Side-chain edits in a nanobody designed against a GrpB family protein

The target is a GrpB family protein from the Terrabacteria group, or possibly one domain of it.

Target sequence: MPGLAAKPVIDIQISVASLEATDAFLGPLTDMGLVYRADNPERTKRYFREPPGQRRTHVHVRQLGSFSQQFPLLFRDYLRCHLSAANEYAAAKRHCAAKFRNDRPGYVQAKDAFVWDIIRRADAWAQHTGWTPGPSDA

Starting nanobody, numbered sequentially along the chain: QVQLVESGGGLVQSGDSLRLSCTASGRISNFLFIGWYRQAPGKRRELVADIFTPDEKIYADSVKGRFTISRDNTKDTVYLQMNSLKPEDTAVYYCNAGDRSTSEEYWGKGTQVTVSS

Here is the predicted structure of the unmutated complex.
């Protein structure tokens, strides 16, 4: 069937000096038509969505240099350097997907547990090696 | 290669308690998860309780508040404390574990739990 491609989601990352200085981003973003999701439970970011009927757009506003900004890069780099941890992560994802096929809350709970275990190891590695987000992270 | 041996099943009355044990032939600290499934006659096998590394416990809704999973790494044993048992808990209970570094899964032979009214 020609023309039946899945719609892409636009995913925008914005870095600000402070999440507590909401005047710096809330007005400008809502003036552009984005909808602030104040009910988002993750307090290490602010979250905005597209107006109704427009292309799916996820806007994440994070504090520069925060753990929330650096975490995905640290997680990726740790796994790229540690084959055994990468194998554990792949195995854990497969086990959890099979065990919780019809139980989204159970899947999230189990996934969060092993992701945090890996993050603690990655953080220790970063402290030991002096890891920083690299300029080669394109 | 890893063996899981369940024990502690039996016949009890509604409202009673029972404690199941599962002993592994290897170190349970090397598992990603270890826990319990059950299968009643004519039904699919269902998850009862699990411990995911490092120590996240997950329970089926039907047993929350009544069952408690725990482990003793020095004995390589996982326990299922089953309180306030109901006839609906009647099943074969199986110990299940997954290897931490591979996709291998292990199953015990099961232990029968029968709850009469």
């Amino acid at each position: 069937m020609p023309g039946l491609a899945a719609k892409p989601v636009i995913d925008i990352q914005i870095s600000v000096a402070s999440l507590e200085a909401t005047d710096a981003f809330l007005g400008p973003l809502t003036d552009m038509g984005l909808v602030y999701r104040a009910d988002n439970p993750e307090r290490t970011k602010r979250y905005f969505r597209e107006p109704p009927g427009q292309r799916r757009t996820h806007v994440h506003v994070r504090q520069l240099g925060s753990f929330s900004q650096q975490f995905p890069l640290l997680f990726r780099d740790y796994l790229r350097c540690h084959l055994s941890a990468a194998n554990e992560y792949a195995a854990a994802k497969r086990h959890c997907a099979a065990k919780f096929r019809n139980d989204r809350p159970g899947y999230v709970q189990a996934k969060d547990a092993f992701v945090w275990d890996i993050i603690r190891r990655a953080d220790a590695w970063a402290q030991h090696t002096g890891w920083t987000p690299g300029p080669s992270d394109a | 290669q890893v063996q899981l041996v369940e024990s502690g099943g039996g016949l009890v009355q509604s409202g009673d308690s029972l404690r199941l044990s599962c002993t592994a032939s290897g170190r349970i600290s090397n598992f990603l998860f270890i826990g319990w499934y059950r299968q009643a006659p004519g039904k699919r096998r269902e998850l009862v309780a699990d411990i995911f590394t490092p120590d996240e416990k997950i329970y089926a809704d039907s047993v929350k508040g009544r069952f408690t999973i725990s482990r003793d790494n020095t004995k390589d044993t996982v326990y299922l404390q089953m309180n306030s048992l109901k006839p609906e808990d009647t099943a074969v209970y199986y110990c299940n574990a997954g290897d931490r570094s591979t996709s291998e899964e292990y199953w015990g032979k099961g232990t029968q739990v029968t709850v009469s009214s």

All structures and effects on binding described here are computed predictions, and none has been measured.

The first step puts glycine in place of Ser103, a nanobody CDR3 residue that only grazes the target's Arg94 and His95. The predicted effect is negative, and the starting design remains the template, the best design to date on which each step is made. The variant cannot be placed on the target with confidence, so its contacts are unknown. Glycine allows more backbone freedom and may loosen the loop in this setting.

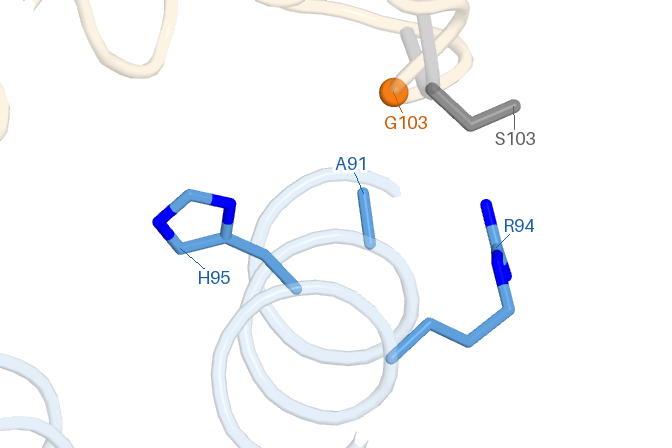
Glycine in place of Ser103 near the target's Ala91, Arg94 and His95, with the old side chain in gray, the new residue in orange and the target in blue. In every panel, a dashed line is a polar contact in that particular model; only those that persist from model to model count as bonds in the text.

The next step places glycine in CDR2, in place of Thr53, which lies at the edge of the target's Ala113 and Phe114. This variant is predicted to bind more weakly and is set aside. Its position on the target is again uncertain. Threonine's branched side chain restricts the backbone, so it may help shape the loop despite making little contact.

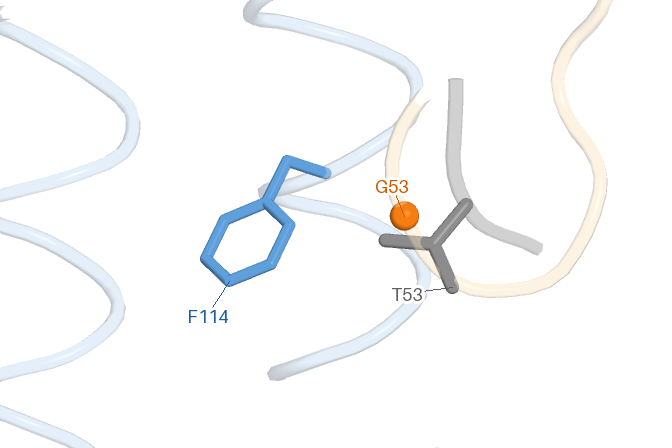
Glycine in place of Thr53, beside the target's Phe114.

In the third step, glutamate is put in place of Asp99, a CDR3 residue in marginal contact with the target's His95. Predicted affinity is essentially unchanged, and the template stays. Glutamate keeps the charge and reaches His95 no better, which probably accounts for the indifference. The nanobody's Arg100 loses its salt bridge to the target's Glu88 at no evident cost.

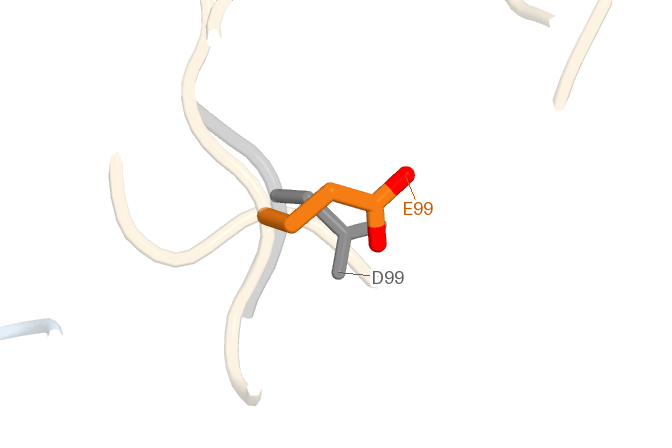
Glutamate in place of Asp99, with no target residue close enough to be drawn.

The fourth step combines tryptophan in place of Phe52, proline in place of Thr53 and lysine in place of Glu56, all in CDR2. Phe52 rests against the target's Cys96, Lys99, Phe100 and Ala110, Thr53 skims Ala113 and Phe114, and Glu56 lies along Gln109 and Ala113, hydrogen-bonding to the former. The combination is computed to be favorable and becomes the template. Trp52 keeps the phenylalanine's contacts and extends to the target's Phe114, Pro53 meets Asp117, and Lys56 reproduces the glutamate's contacts despite its opposite charge. The nanobody's Pro54 now reaches the target's Arg120, while Lys57 loses a backbone hydrogen bond to the target's Gln109. A larger ring in a mostly nonpolar site and a stiffer loop could both help, but their shares cannot be separated.

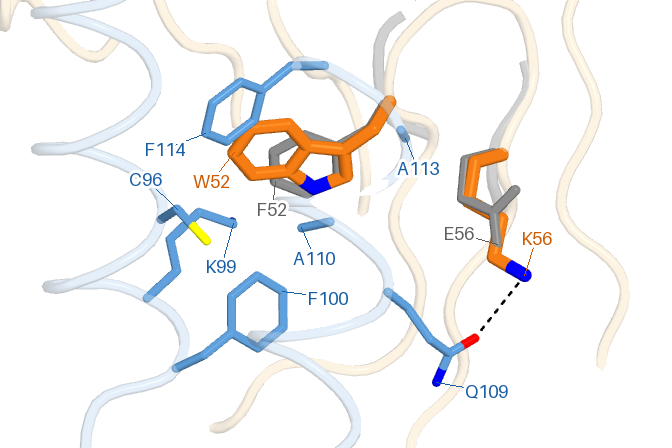
Tryptophan in place of Phe52 and lysine in place of Glu56, among the target's Cys96, Lys99, Phe100, Gln109, Ala110, Ala113 and Phe114.

The fifth step introduces leucine in place of Pro54, the CDR2 residue now touching the target's Arg120. Predicted affinity rises sharply, and the edit is carried forward. Leu54 lies against the target's Trp116, Asp117 and Arg120, and the neighboring Pro53 settles onto the target's Ala113 and Phe114. Since the edit is made alone, the gain belongs to it. Leucine probably reaches far enough to cover part of the tryptophan ring and the nonpolar portions of the charged side chains beside it.

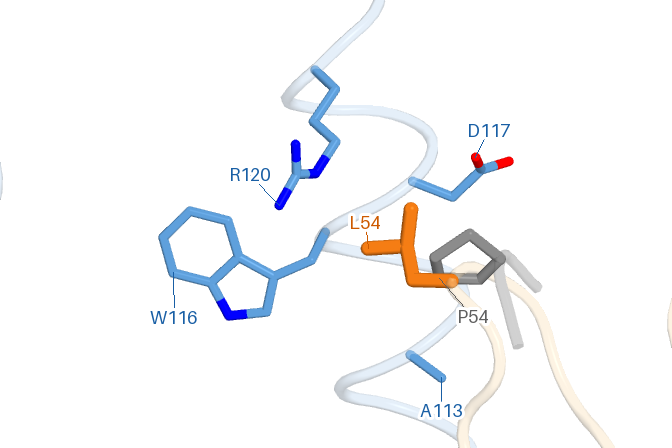
Leucine in place of Pro54, with the target's Ala113, Trp116, Asp117 and Arg120.

The sixth step pairs threonine in place of Asp99 with glycine in place of Ser103. In the current template, Asp99 makes a backbone hydrogen bond with the target's His95, and Ser103 hydrogen-bonds to its Arg94. The variant is predicted to bind more tightly, and both edits enter the template. Thr99 has no lasting contact, but Gly103 forms a backbone hydrogen bond with His95. The nanobody's Trp52 and Glu105 also close on this histidine as Leu32 and Thr102 release it, and Arg100 regains its bridge to the target's Glu88. CDR3 appears to have found a better seating. The same glycine was computed to be unfavorable alone in the starting design, so any benefit from it presumably depends on Thr99 or the altered CDR2.

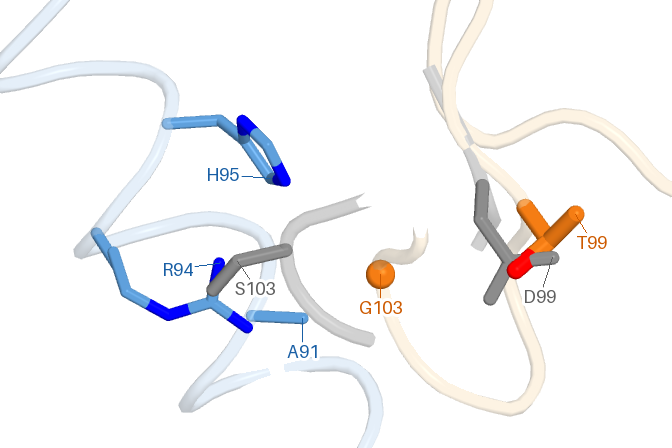
Glycine in place of Ser103 and threonine in place of Asp99, near the target's Ala91, Arg94 and His95.

The seventh step has phenylalanine in place of Trp52, threonine in place of Pro53 and isoleucine in place of Leu54. Together the old residues cover the target from His95, Cys96, Lys99 and Phe100 across to Ala110, Ala113, Phe114, Trp116, Asp117 and Arg120. The predicted effect is strongly negative, and the template is retained. No reliable arrangement of the complex emerges. A smaller ring, a less rigid backbone and a side chain that branches earlier may each spoil the fit of CDR2.

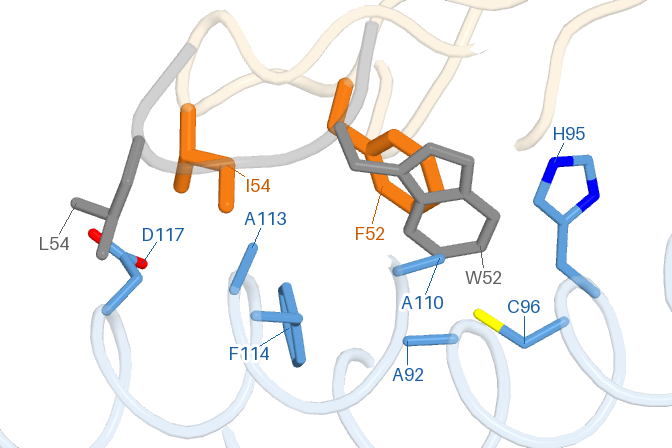
Phenylalanine in place of Trp52 and isoleucine in place of Leu54, with the target's His95, Cys96, Ala110, Phe114 and Asp117 among the residues shown.

The eighth step brings histidine in place of Ile58, lysine in place of Arg100 and asparagine in place of Ser101. Ile58, in CDR2, nestles against the target's Phe100, Gln109 and Ala110. In CDR3, Arg100 forms salt bridges with the target's Glu88 and Asp117, though near the like charge of Arg121, and Ser101 brushes Asn87. The variant is predicted to bind much worse and is dropped. His58 keeps the isoleucine's partners and adds a hydrogen bond to the Ala110 backbone, while Asn101 stays peripheral. Lys100 still touches Glu88 but forms neither bridge. Lysine may be unable to span the acids as arginine's broad charged group does, and a polar ring at position 58 may be costly to bury.

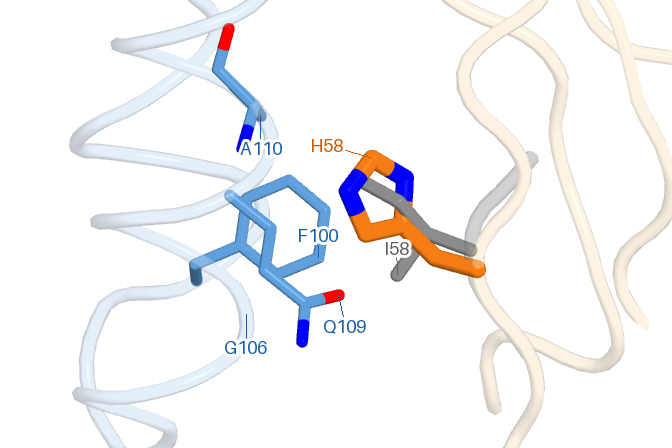
Histidine in place of Ile58, beside the target's Phe100, Gly106, Gln109 and Ala110.

The ninth step tests threonine in place of Pro53, leucine in place of Gly103 and alanine in place of Glu105. Pro53 contacts the target's Ala113, Phe114 and Asp117, while Gly103, through its backbone, and Glu105 both engage its His95. Predicted affinity falls steeply, leaving the template as it is. Thr53 makes only faint contact and Ala105 none that persists, and Leu103 leans on the target's Ala91 and His95 without the hydrogen bond. The changes spread to the target's Lys99, which loses the nanobody's Phe33 and its hydrogen bond with Tyr37, although it gains Leu47. This suggests that the whole nanobody shifts, perhaps to accommodate the leucine.

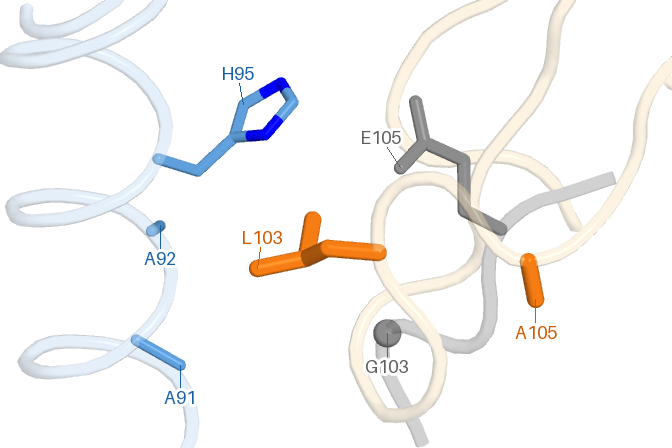
Leucine in place of Gly103 and alanine in place of Glu105 near the target's Ala91, Ala92 and His95, with the old nanobody laid onto the new pose.

The tenth step uses methionine in place of Leu32, isoleucine in place of Asn96 and serine in place of Gly103. Leu32, in CDR1, touches the target's Ala92, and in CDR3 Asn96 and Gly103 hydrogen-bond to the target's Lys99 and His95, respectively. The set is computed to be unfavorable and is not kept. Met32 reaches further, adding the target's Glu88, His95 and Phe114, but Ile96 has no stable partner. Ser103 turns to the target's Arg94, and His95 exchanges its contacts with the nanobody's Gly103 and Glu105 for backbone hydrogen bonds with Thr99 and Thr102. Depriving the lysine of a polar partner may outweigh the added packing.

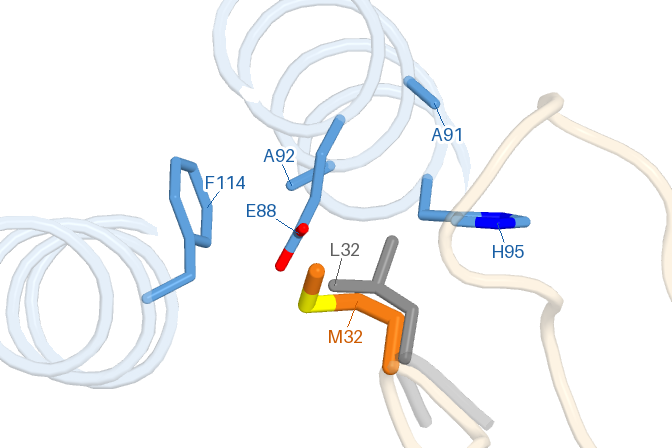
Methionine in place of Leu32, with the target's Glu88, Ala91, Ala92, His95 and Phe114.

The eleventh step puts tryptophan in place of Asn96, which hydrogen-bonds to the target's Lys99. The nanobody is predicted to bind far more weakly, so the asparagine stays. The modelled complex is too uncertain for contacts to be read. Like isoleucine, tryptophan lacks an oxygen to accept the lysine's hydrogen bond, and its bulk probably also crowds a site shared with the nanobody's Tyr37 and Asp50.

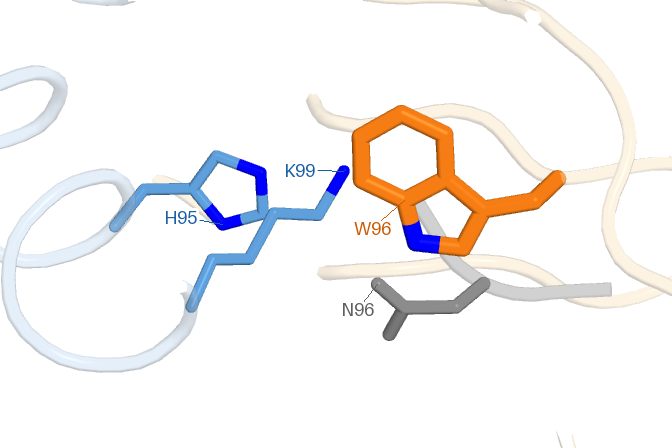
Tryptophan in place of Asn96, near the target's His95 and Lys99.

The twelfth step introduces lysine in place of Pro53, lysine in place of Leu54 and aspartate in place of Arg100. The old residues all meet the target's Asp117, with Pro53 also on Ala113 and Phe114, Leu54 on Trp116 and Arg120, and Arg100 bridging to Glu88. The predicted effect is negative and large, and none of the edits is adopted. The variant has no dependable docking position. In the template's geometry, Asp100 would face acidic residues and Lys54 would approach Arg120, so repulsion plausibly adds to the loss of nonpolar contact.

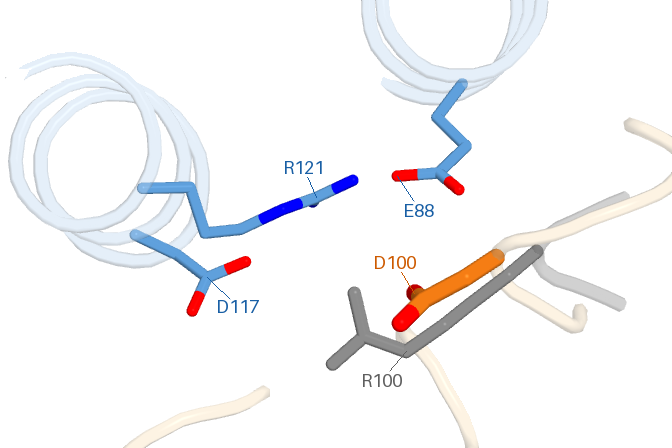
Aspartate in place of Arg100, with the target's Glu88, Asp117 and Arg121.

The thirteenth step combines phenylalanine in place of Leu32, phenylalanine in place of Trp52 and aspartate in place of Gly103. Leu32 touches the target's Ala92, Trp52 fills the site around its Cys96 and Phe114, and Gly103 bonds to its His95. The result is predicted to bind much worse, and the template stands. Phe52 withdraws from the target's His95, Cys96 and Phe114, which Phe32 takes up instead. Asp103 forms a salt bridge with the target's Arg94, while the nanobody's Pro53 loses Phe114 and Glu105 loses His95. The paired phenylalanines may fill the site less well than tryptophan and leucine, and an exposed salt bridge may not repay the rearrangement of CDR3.

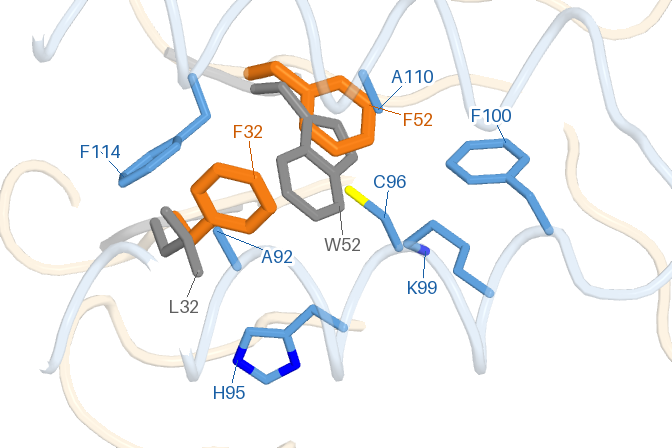
Phenylalanine in place of both Trp52 and Leu32, among the target's Ala92, His95, Cys96, Lys99, Phe100, Ala110 and Phe114.

The fourteenth step has serine in place of Ile58, asparagine in place of Arg100 and tryptophan in place of Thr102. Ile58 covers the target's Phe100, Gln109 and Ala110, Arg100 pairs with its Glu88 and Asp117, and Thr102 just reaches its Ala91 and Arg94. These edits are computed to be highly unfavorable and are discarded. The prediction does not settle on a trustworthy complex. Serine probably leaves a nonpolar patch uncovered, asparagine cannot form salt bridges, and tryptophan may be too large so near the target helix.

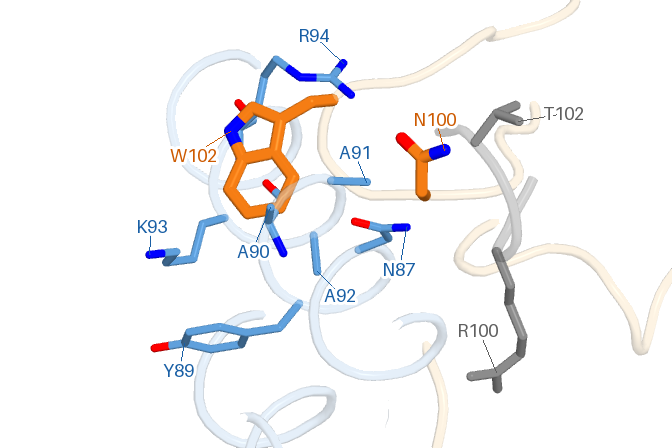
Tryptophan in place of Thr102 and asparagine in place of Arg100 near the target's Asn87, Ala91 and Arg94, with the variant laid onto the template's pose.

The fifteenth step tries isoleucine in place of Leu32, valine in place of Leu54 and leucine in place of Lys57. Leu32 contacts the target's Ala92, Leu54 spans Trp116, Asp117 and Arg120, and Lys57 hardly meets Gln109. Predicted affinity falls, and the template is unchanged. Ile32 adds the target's Ala91 and Leu57 remains marginal, but Val54 retains only Asp117. The shorter reach of valine is the likeliest cause, in keeping with the earlier gain from leucine.

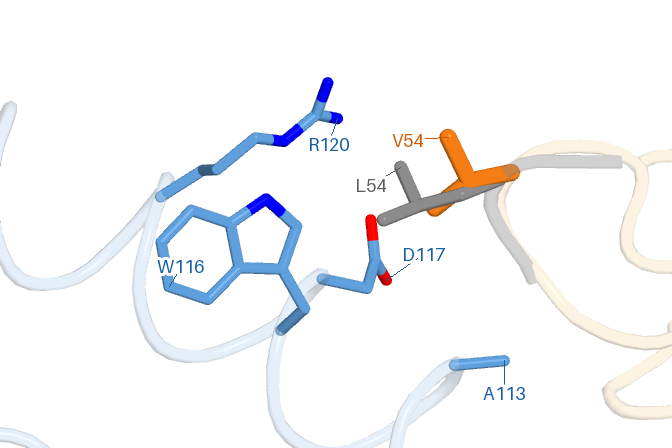
Valine in place of Leu54, with the target's Ala113, Trp116, Asp117 and Arg120.

The best design overall is the template from the sixth step, which differs from the start by Trp52, Pro53, Leu54, Lys56, Thr99 and Gly103. It is predicted to bind far more tightly than the starting nanobody, and its interface is modelled with confidence.

Final sequence: QVQLVESGGGLVQSGDSLRLSCTASGRISNFLFIGWYRQAPGKRRELVADIWPLDKKIYADSVKGRFTISRDNTKDTVYLQMNSLKPEDTAVYYCNAGTRSTGEEYWGKGTQVTVSS

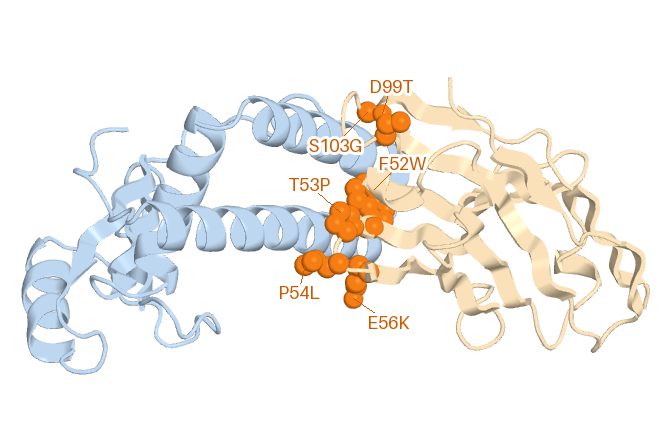
The final complex, with the target in pale blue, the nanobody in pale orange and the side chains that differ from the start as orange spheres.

On this helical face of the target, the predictions favor a firm, largely nonpolar CDR2. The clearest preference is for leucine at nanobody position 54, long enough to reach the target's Trp116 and Arg120. Beside it they favor a large aromatic at 52, between the target's Cys96 and Phe114, proline at 53, and an aliphatic side chain at 58 against the target's Phe100, although these were only judged in combinations. Position 56 makes similar contacts with either charge.

The favored designs also surround the target's Lys99 with polar partners, namely the nanobody's Tyr37, Asp50 and Asn96, and hold arginine at position 100 near the target's Glu88 and Asp117. Glycine at 103 suits the target's His95 in the company of Thr99 and the edited CDR2. The predictions argue against bulky or nonpolar residues at 96, glycine at 53, shorter or charged side chains at 54, and replacing Arg100. Extra contacts at position 32 never make up for the changes that accompany them, so added contact alone is a poor guide to predicted affinity.